# Antibody substitutions against bacterial ribosomal protein uL22

The target was the bacterial large ribosomal subunit protein uL22.

Target sequence: MEAKAVARYIRMAPRKSRVIVDLIRGKYVDEAMETLRFTGRRAAGPVQKVLASAIANAKVKFDAKVDILYIKEAFVDKGPTLRRFMPRAMGRATRINKMTSHITVVVAERQ

Starting antibody Fv, numbered sequentially along each chain: VH: EVQLVESGGGLVQPGKSLKLSCEASGFTFSKYYMHWVRQAPGRGLESVAYISSDGSIIKYADAVKGRFTVSRDNAKNLLFLQMNILKSEDTAMYYCARIHRSKAYWGQGTMVTVSS VL: DIQMTQSPSSLPASLGDRVTINCQASQDVYFFLNWYQQKPGKAPKLLIYYADNLADGVPSRFSGSGSGRDSSFTISSLESEDIGSYYCQQGYGGYITFGPGTKLEIK

Predicted starting complex, target first:
């Protein structure tokens, strides 16, 4: 049995988010949380929240034993690019593109 | 059987230094992050220091930052706490602990008394 | 750092009582909360790990609940051997902090 959580529209470039999910893939969830807490990167926060949601989902779905949960899958999809405008002289604005990410974490019990 | 044995405690004057050791046996020491926890007489438990399995992540309680240094020797199964610039409020029983998932193992403690 | 509080600080109770101790964290610690019992002169003993799991050999009258910032610990029917101090401990991300403790006494 496995459980999944997804965070959509995270205001973070997919490449930055992927660095973080790559650090935790395959780890037990407690080791993953340690890694995320101490990495110091901005993208760790959203990944921690998604992981916590996946753990909660596993406890609800199949009464998961948290000490044997591991990260079976972790990946980032590119979300829509958010367009922003920076004010400029003479009433014009410059378009600034801000990327978003969808972060998925799947946990399962390790045998 | 998991065993943790602290040593190096004693009576010291304020401003002096003391080094605590913890010898680990009965488990693969290099696989586990370790803790130093202290308890002043009649008081509660206070975490002092944390060190990851390979020593790459180290954290300290605010009260001891800059004065205490945790280290480990994975080849010798030893955990250390170097305590510099000791203060009377550092007087406590000092425990070496492995707290991991469903298990918590504590040593017997070594008493440190900082007094003039 | 994550600050932990406990209430009450001292708890007189009668044998057979249902006893509840509360713990609060200054930030979300998710499931990573443990409960310990400490007898005078002894090292702490783990009772509950990851909020609601009994440690091995711990009687079923002990239980834990809660998550996030708020957790509780319950003894369903107090026995004389349950006298001692009780501590909550957050373990979010490996670095730990303890609550100030609750001294449980038979009145």
């Amino acid at each position: 049995m496995e459980a999944k959580a997804v965070a959509r529209y995270i205001r973070m470039a997919p490449r930055k988010s992927r660095v973080i999910v790559d650090l935790i893939r395959g780890k037990y969830v407690d080791e993953a949380m340690e890694t995320l807490r101490f990495t110091g990167r901005r993208a760790a926060g959203p990944v921690q929240k998604v992981l916590a949601s996946a753990i909660a989902n596993a406890k609800v779905k199949f009464d998961a034993k948290v000490d044997i949960l591991y990260i079976k899958e972790a990946f980032v999809d590119k979300g829509p690019t958010l367009r922003r405008f920076m004010p400029r002289a003479m009433g014009r604005a410059t378009r600034i593109n801000k990327m978003t990410s969808h972060i998925t974490v799947v946990v399962a019990e390790r045998q | 059987e998991v065993q943790l044995v602290e040593s190096g405690g004693g009576l010291v004057q304020p401003g002096k230094s003391l080094k605590l050791s913890c010898e680990a046996s009965g488990f693969t020491f290099s696989k586990y992050y370790m803790h130093w926890v202290r308890q002043a007489p009649g008081r509660g438990l206070e975490s002092v220091a944390y060190i990851s399995s390979d020593g790459s992540i180290i954290k300290y309680a605010d009260a001891v930052k800059g004065r205490f240094t945790v280290s480990r020797d994975n080849a010798k199964n030893l955990l250390f706490l170097q305590m510099n610039i000791l203060k009377s409020e550092d007087t406590a029983m000092y425990y070496c602990a492995r707290i991991h998932r469903s298990k918590a193992y504590w040593g017997q403690g070594t008493m440190v008394t900082v007094s003039s | 750092d994550i600050q932990m509080t406990q209430s009450p600080s001292s708890l007189p109770a009668s044998l057979g009582d249902r006893v509840t101790i509360n713990c609060q964290a200054s930030q979300d610690v998710y499931f990573f909360l443990n409960w310990y019992q400490q007898k005078p002169g002894k090292a702490p003993k783990l009772l509950i790990y990851y909020a609601d799991n009994l440690a091995d050999g711990v009687p079923s009258r002990f239980s834990g609940s809660g998550s996030g910032r708020d957790s509780s610990f319950t003894i369903s029917s107090l026995e004389s051997e349950d006298i001692g101090s009780y501590y909550c401990q957050q373990g979010y991300g490996g670095y730990i902090t303890f609550g100030p403790g609750t001294k449980l006494e038979i009145k």

All structures and binding outcomes here are predictions from a modelled interface, not measurements.

## 1. Light-chain p.Tyr50Phe

Light-chain Tyr50, in CDR-L2, hydrogen-bonded to target Asp30 and lay against Asp30, Val66 and Asp67. With phenylalanine there, the modelled interaction was essentially unchanged, and the starting antibody remained the working design. Phe50 lost the hydrogen bond but kept all three packing partners, suggesting that the ring mattered more than its hydroxyl.

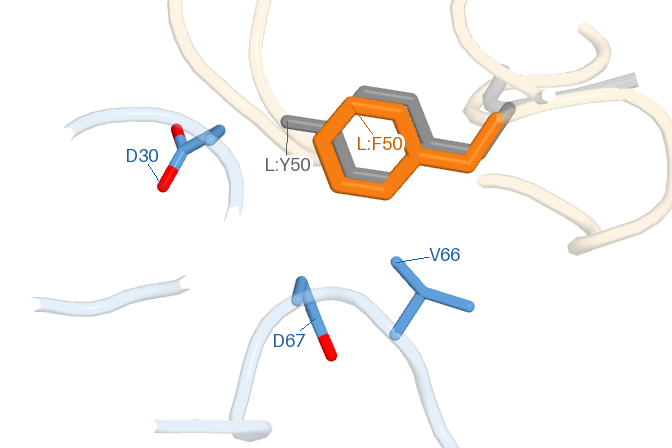
Light-chain p.Tyr50Phe beside target Asp30, Val66 and Asp67, with the old side chain gray, the new one orange and target residues blue. These views use one predicted model apiece and draw its polar contacts as dashes; the description keeps to bonds found in a majority of the models.

## 2. Heavy-chain p.Ile57Arg / light-chain p.Tyr92His

Heavy-chain Ile57, in CDR-H2, rested on target Phe38. Light-chain Tyr92, in CDR-L3, packed against target Arg37, made a backbone hydrogen bond to it, and hydrogen-bonded to Gln48. The pair was computed to be favorable and entered the working design.

Arg57 kept the Phe38 contact and added a salt bridge to target Glu34, as its long stem and charged tip allow. His92 retained both Arg37 interactions and exchanged Gln48 for packing on target Met33. Elsewhere, heavy-chain Tyr50 reached Phe38, while light-chain Tyr49 lost its hydrogen bond to target Asp67. Either substitution could have supplied the gain.

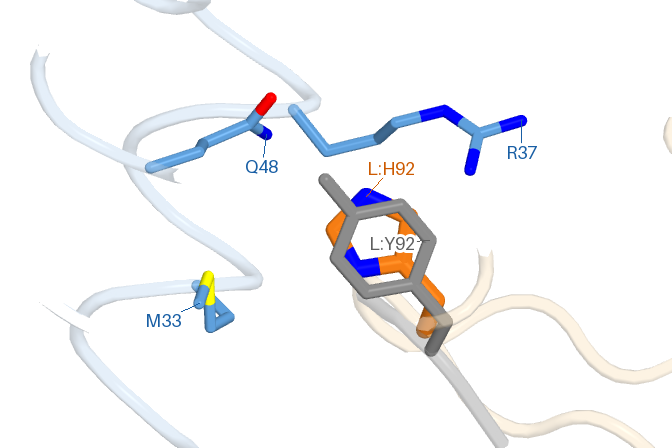
Light-chain p.Tyr92His with target Met33, Arg37 and Gln48.

## 3. Heavy-chain p.Tyr50Met / p.Arg101His

Heavy-chain Tyr50, in CDR-H2, hydrogen-bonded to target Glu34 and touched Phe38. Heavy-chain Arg101, in CDR-H3, formed salt bridges with target Asp30 and Glu31 and leaned on Tyr28, Asp30 and Asp67. The modelled interaction got weaker, so the mutant was dropped.

Met50 made no lasting contact, although heavy-chain Tyr33 picked up Glu34. His101 hydrogen-bonded to Asp30 but formed neither salt bridge. A shorter, mostly neutral histidine probably suited this acidic patch poorly, though the loss of Tyr50 may also have contributed.

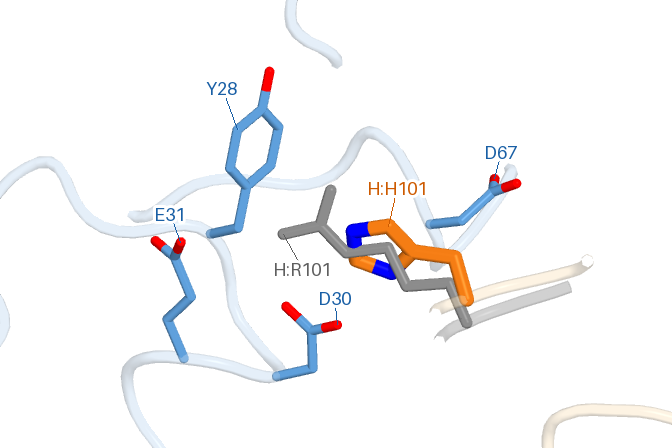
Heavy-chain p.Arg101His with target Tyr28, Asp30, Glu31 and Asp67.

## 4. Heavy-chain p.Ser102Asn

Heavy-chain Ser102, in CDR-H3, only grazed target Asp67. Asparagine made no appreciable difference to predicted binding and was not kept. It stayed just as marginal to the interface, apparently giving its amide little to do.

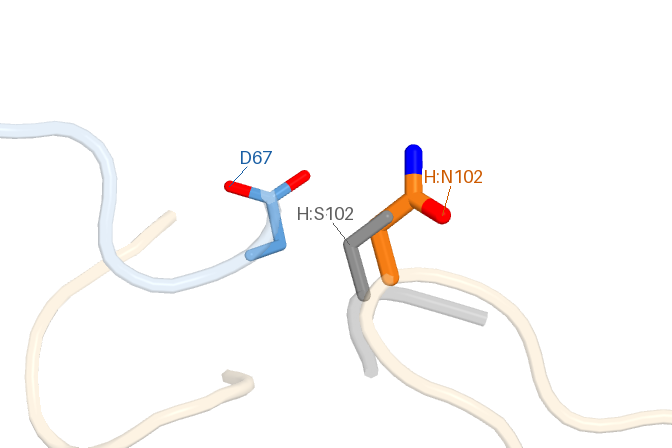
Heavy-chain p.Ser102Asn near target Asp67.

## 5. Light-chain p.Phe32Tyr / p.Tyr50Phe

Light-chain Phe32, in CDR-L1, sat against Asp30 and Met33 on a target helix. Light-chain Tyr50 hydrogen-bonded to Asp30 and touched target Val66 and Asp67. This mutant was computed to be strongly unfavorable and was discarded.

Tyr32 kept its packing and added a hydrogen bond to the backbone of target Val29. Phe50 lay on Asp30 and Val66 without a hydrogen bond, and light-chain His92 lost Met33. Since p.Tyr50Phe alone had been neutral in the starting antibody, suspicion fell on Tyr32 or the combination. Fitting a hydroxyl into that space may have cost more than its bond returned.

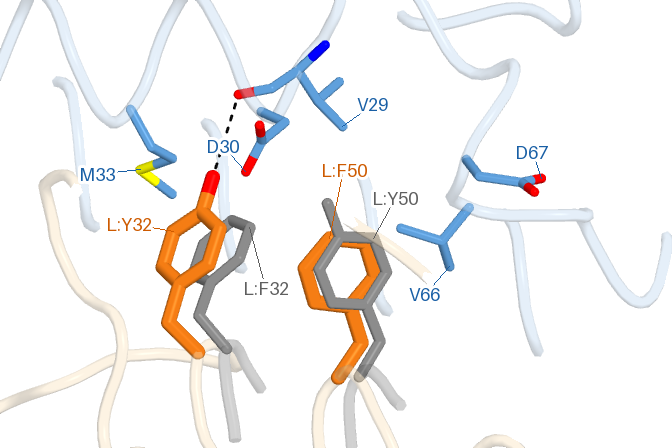
Light-chain p.Phe32Tyr / p.Tyr50Phe with target Val29, Asp30, Met33, Val66 and Asp67.

## 6. Light-chain p.Tyr49Phe

Light-chain Tyr49, a framework residue, at this stage only brushed target Asp67. The modelled interaction held level, leaving the working design as it was. Phe49 packed against Asp67, and removing a hydroxyl that was not then bonded to the target seemingly cost little.

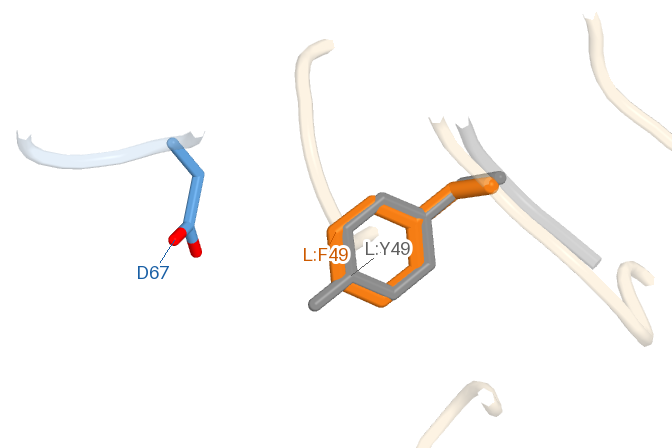
Light-chain p.Tyr49Phe beside target Asp67.

## 7. Light-chain p.Leu33Tyr

Light-chain Leu33, in CDR-L1, had no consistent contact with the target. The substitution was computed to be neutral and was not adopted. Tyr33 did not engage the target either, a reminder that a CDR residue need not belong to the interface.

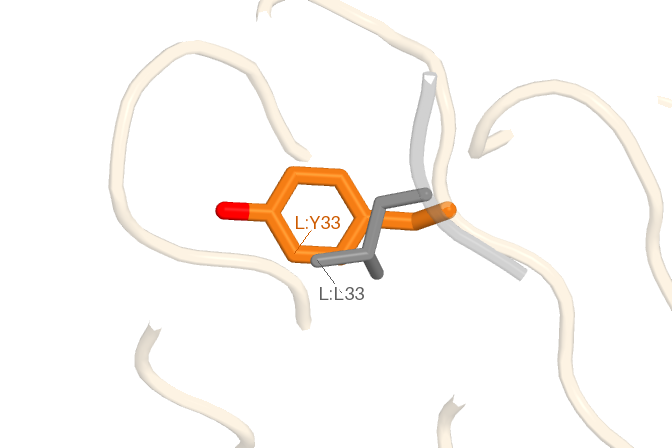
Light-chain p.Leu33Tyr, with no target residue close enough to draw.

## 8. Light-chain p.His92Phe / p.Gly93Ala

In CDR-L3, light-chain His92 touched target Met33 and Arg37, with a backbone hydrogen bond to the latter. Neighboring Gly93 skimmed target Met33, Glu34, Arg37 and Phe38. Predicted binding stayed about the same, and neither substitution was retained.

Phe92 kept only the packing on Arg37, while the Ala93 methyl met Arg37 and Phe38. Light-chain Tyr49 regained its Asp67 hydrogen bond. These gains and losses may have cancelled.

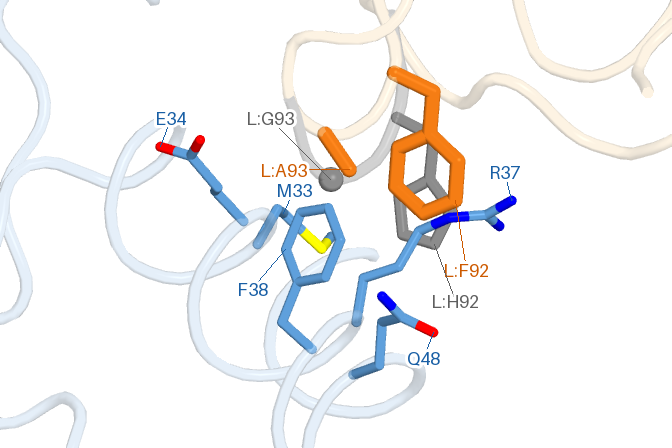
Light-chain p.His92Phe / p.Gly93Ala with target Met33, Glu34, Arg37, Phe38 and Gln48.

## 9. Light-chain p.Phe31Tyr / p.Tyr50Arg

Light-chain Phe31, in CDR-L1, rested on target Ile55, while light-chain Tyr50 bonded to target Asp30 and covered Val66 and Asp67. Together the substitutions were computed to be unfavorable, and the working design stood.

Tyr31 extended its contacts to target Lys59 and Val66. Arg50 formed a salt bridge with Asp30 but left Val66 and Asp67, and light-chain His92 lost its packing on target Arg37. An exposed charge pair may have been a poor trade for the ring, although Tyr31 could share the blame.

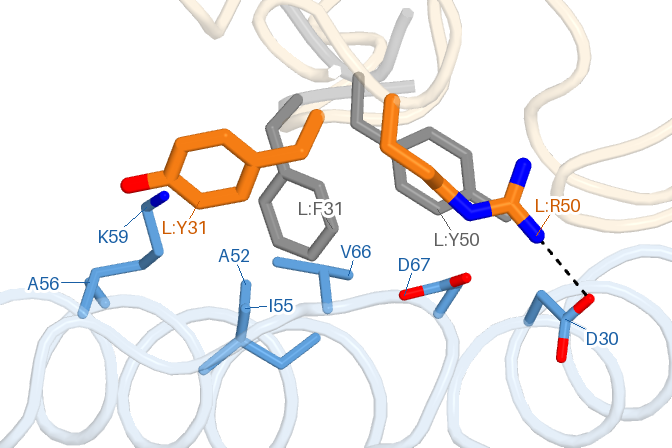
Light-chain p.Phe31Tyr / p.Tyr50Arg with target residues including Asp30, Ile55, Lys59, Val66 and Asp67.

## 10. Heavy-chain p.Tyr33Ile / light-chain p.His92Phe

Heavy-chain Tyr33, in CDR-H1, had only a faint contact with target Asp30. Light-chain His92 lay against target Met33 and Arg37 and made its backbone bond to Arg37. The modelled interaction got stronger, and both substitutions were carried forward.

Ile33 merely grazed target Glu34. Phe92 lost the backbone bond but packed on both Met33 and Arg37, whose nonpolar stretches suit a phenyl ring. Light-chain Phe31 and Tyr50 gained packing on Asp30, and light-chain Tyr49 bonded to target Asp67. The light chain may have seated better, but p.His92Phe had brought no gain alongside p.Gly93Ala, so it could not be credited alone.

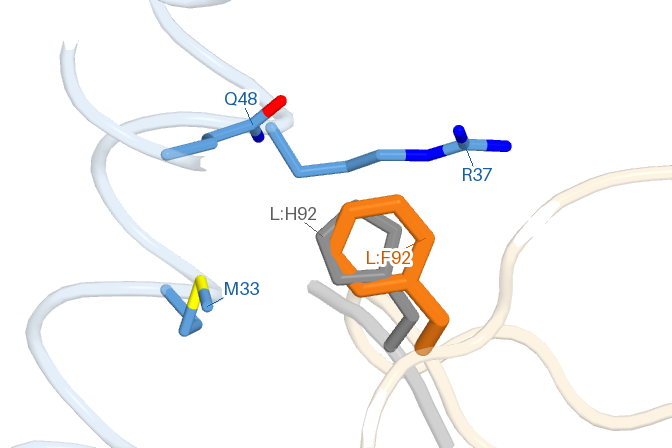
Light-chain p.His92Phe with target Met33, Arg37 and Gln48.

## 11. Light-chain p.Tyr30Phe / p.Phe92Tyr

Light-chain Tyr30, in CDR-L1, touched target Met33 and Ala52, and light-chain Phe92 touched Met33 and Arg37. The mutant was computed to be neither favorable nor unfavorable and was set aside.

Phe30 kept its partners and added target Gln48. Tyr92 gave up Met33 but recovered the hydrogen bonds to Arg37 and Gln48. Both positions appeared to accept either ring, though opposing effects could not be excluded.

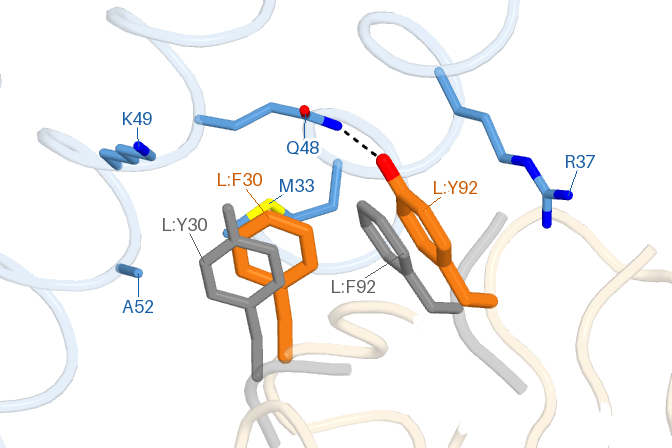
Light-chain p.Tyr30Phe / p.Phe92Tyr with target Met33, Arg37, Gln48, Lys49 and Ala52.

## 12. Light-chain p.Tyr49Arg / p.Tyr50Asn

Light-chain Tyr49 packed against and hydrogen-bonded to target Asp67. Light-chain Tyr50 did the same with target Asp30 and also touched Val66. Replacing both weakened the modelled interaction, and the tyrosines stayed.

Arg49 made a salt bridge with Asp67, but Asn50 retained only Val66. Light-chain Phe31 shifted from Asp30 toward target Ala56 and Lys59. Again, a new charge pair apparently failed to make up for lost aromatic packing.

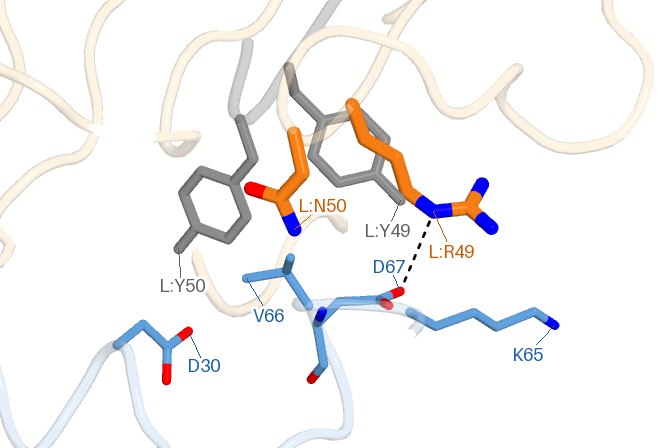
Light-chain p.Tyr49Arg / p.Tyr50Asn with target Asp30, Lys65, Val66 and Asp67.

## 13. Heavy-chain p.Ile33Leu / p.Arg57Asp

Heavy-chain Ile33 barely reached target Glu34. Heavy-chain Arg57 rested on target Phe38 but no longer showed its Glu34 salt bridge. The modelled interaction changed little, and the working design was retained.

Neither Leu33 nor Asp57 held a stable target contact. That even a charge reversal was tolerated suggested that Arg57 contributed little by this point.

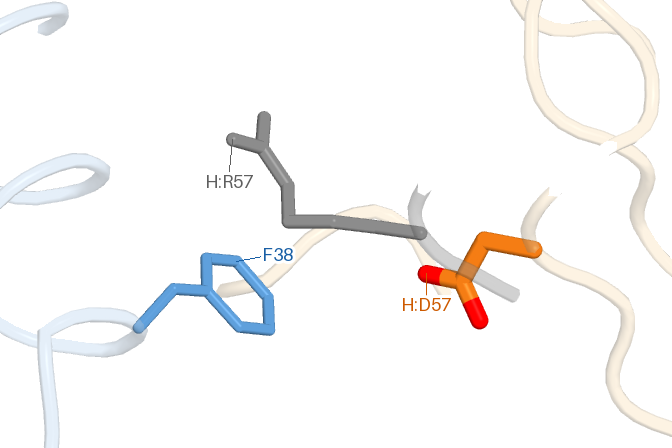
Heavy-chain p.Arg57Asp near target Phe38.

## 14. Light-chain p.Ile96Leu

Light-chain Ile96, in CDR-L3, made no persistent contact with the target. Leucine was computed to be favorable and joined the working design.

Leu96 did not engage the target either, though light-chain Phe31 gained packing on target Val29. That contact had also appeared in the neutral mutants 11 and 13, so the contacts did not explain the improvement. An indirect effect on loop shape was possible.

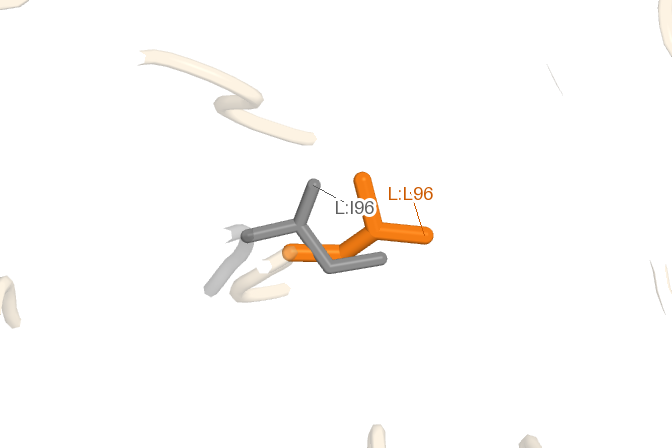
Light-chain p.Ile96Leu, with no target residue near enough to show.

## 15. Light-chain p.Tyr49Asn

Light-chain Tyr49 lay against target Asp67 and hydrogen-bonded to it. With asparagine, the modelled interaction got much weaker, and the mutant was rejected.

Asn49 scarcely reached Asp67. Light-chain Tyr30 lost target Met33 and light-chain Phe31 lost Val29, despite some added heavy-chain packing. Given the earlier tolerance of phenylalanine, a large side chain at light-chain position 49 probably helped position the surrounding interface.

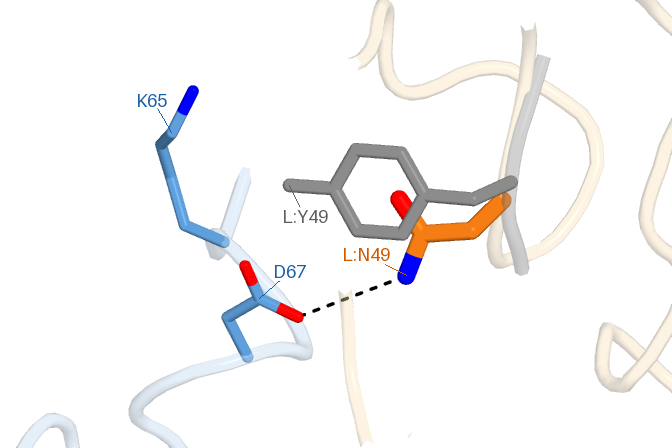
Light-chain p.Tyr49Asn with target Lys65 and Asp67.

## The final design and what the target wants

The best design was mutant 14, carrying heavy-chain p.Tyr33Ile / p.Ile57Arg and light-chain p.Tyr92Phe / p.Ile96Leu. Its predicted binding was far stronger than the starting antibody's, with a confidently modelled interface.

Final sequence: VH: EVQLVESGGGLVQPGKSLKLSCEASGFTFSKYIMHWVRQAPGRGLESVAYISSDGSRIKYADAVKGRFTVSRDNAKNLLFLQMNILKSEDTAMYYCARIHRSKAYWGQGTMVTVSS VL: DIQMTQSPSSLPASLGDRVTINCQASQDVYFFLNWYQQKPGKAPKLLIYYADNLADGVPSRFSGSGSGRDSSFTISSLESEDIGSYYCQQGFGGYLTFGPGTKLEIK

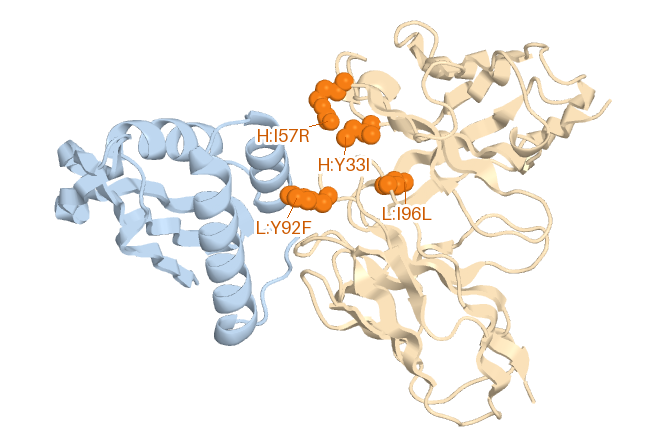
The final complex, with the target pale blue, the antibody pale orange and side chains that differ from the start as orange spheres.

The predictions favored an interface carried by light-chain aromatic rings. Tyr30, Phe31, Phe32 and Phe92 covered the target's helical surface around Val29, Met33, Arg37, Ala52 and Ile55. Light-chain Tyr49 and Tyr50 met target Asp30 and the loop residues Val66 and Asp67, and each tolerated phenylalanine when changed alone.

Complementary charges accompanied this packing: heavy-chain Arg101 paired with target Asp30 and Glu31, and light-chain Asp52 with target Lys59, although neither was tested in isolation. Heavy-chain position 57 appeared permissive, and leucine was preferred to isoleucine at light-chain position 96.

The predictions argued against small polar residues or arginine at light-chain positions 49 and 50, most clearly Asn49. Paired substitutions also advised caution about adding a hydroxyl to light-chain Phe32 or shortening heavy-chain Arg101. Overall, they favored preserving close aromatic packing over adding a hydrogen bond or salt bridge at its expense.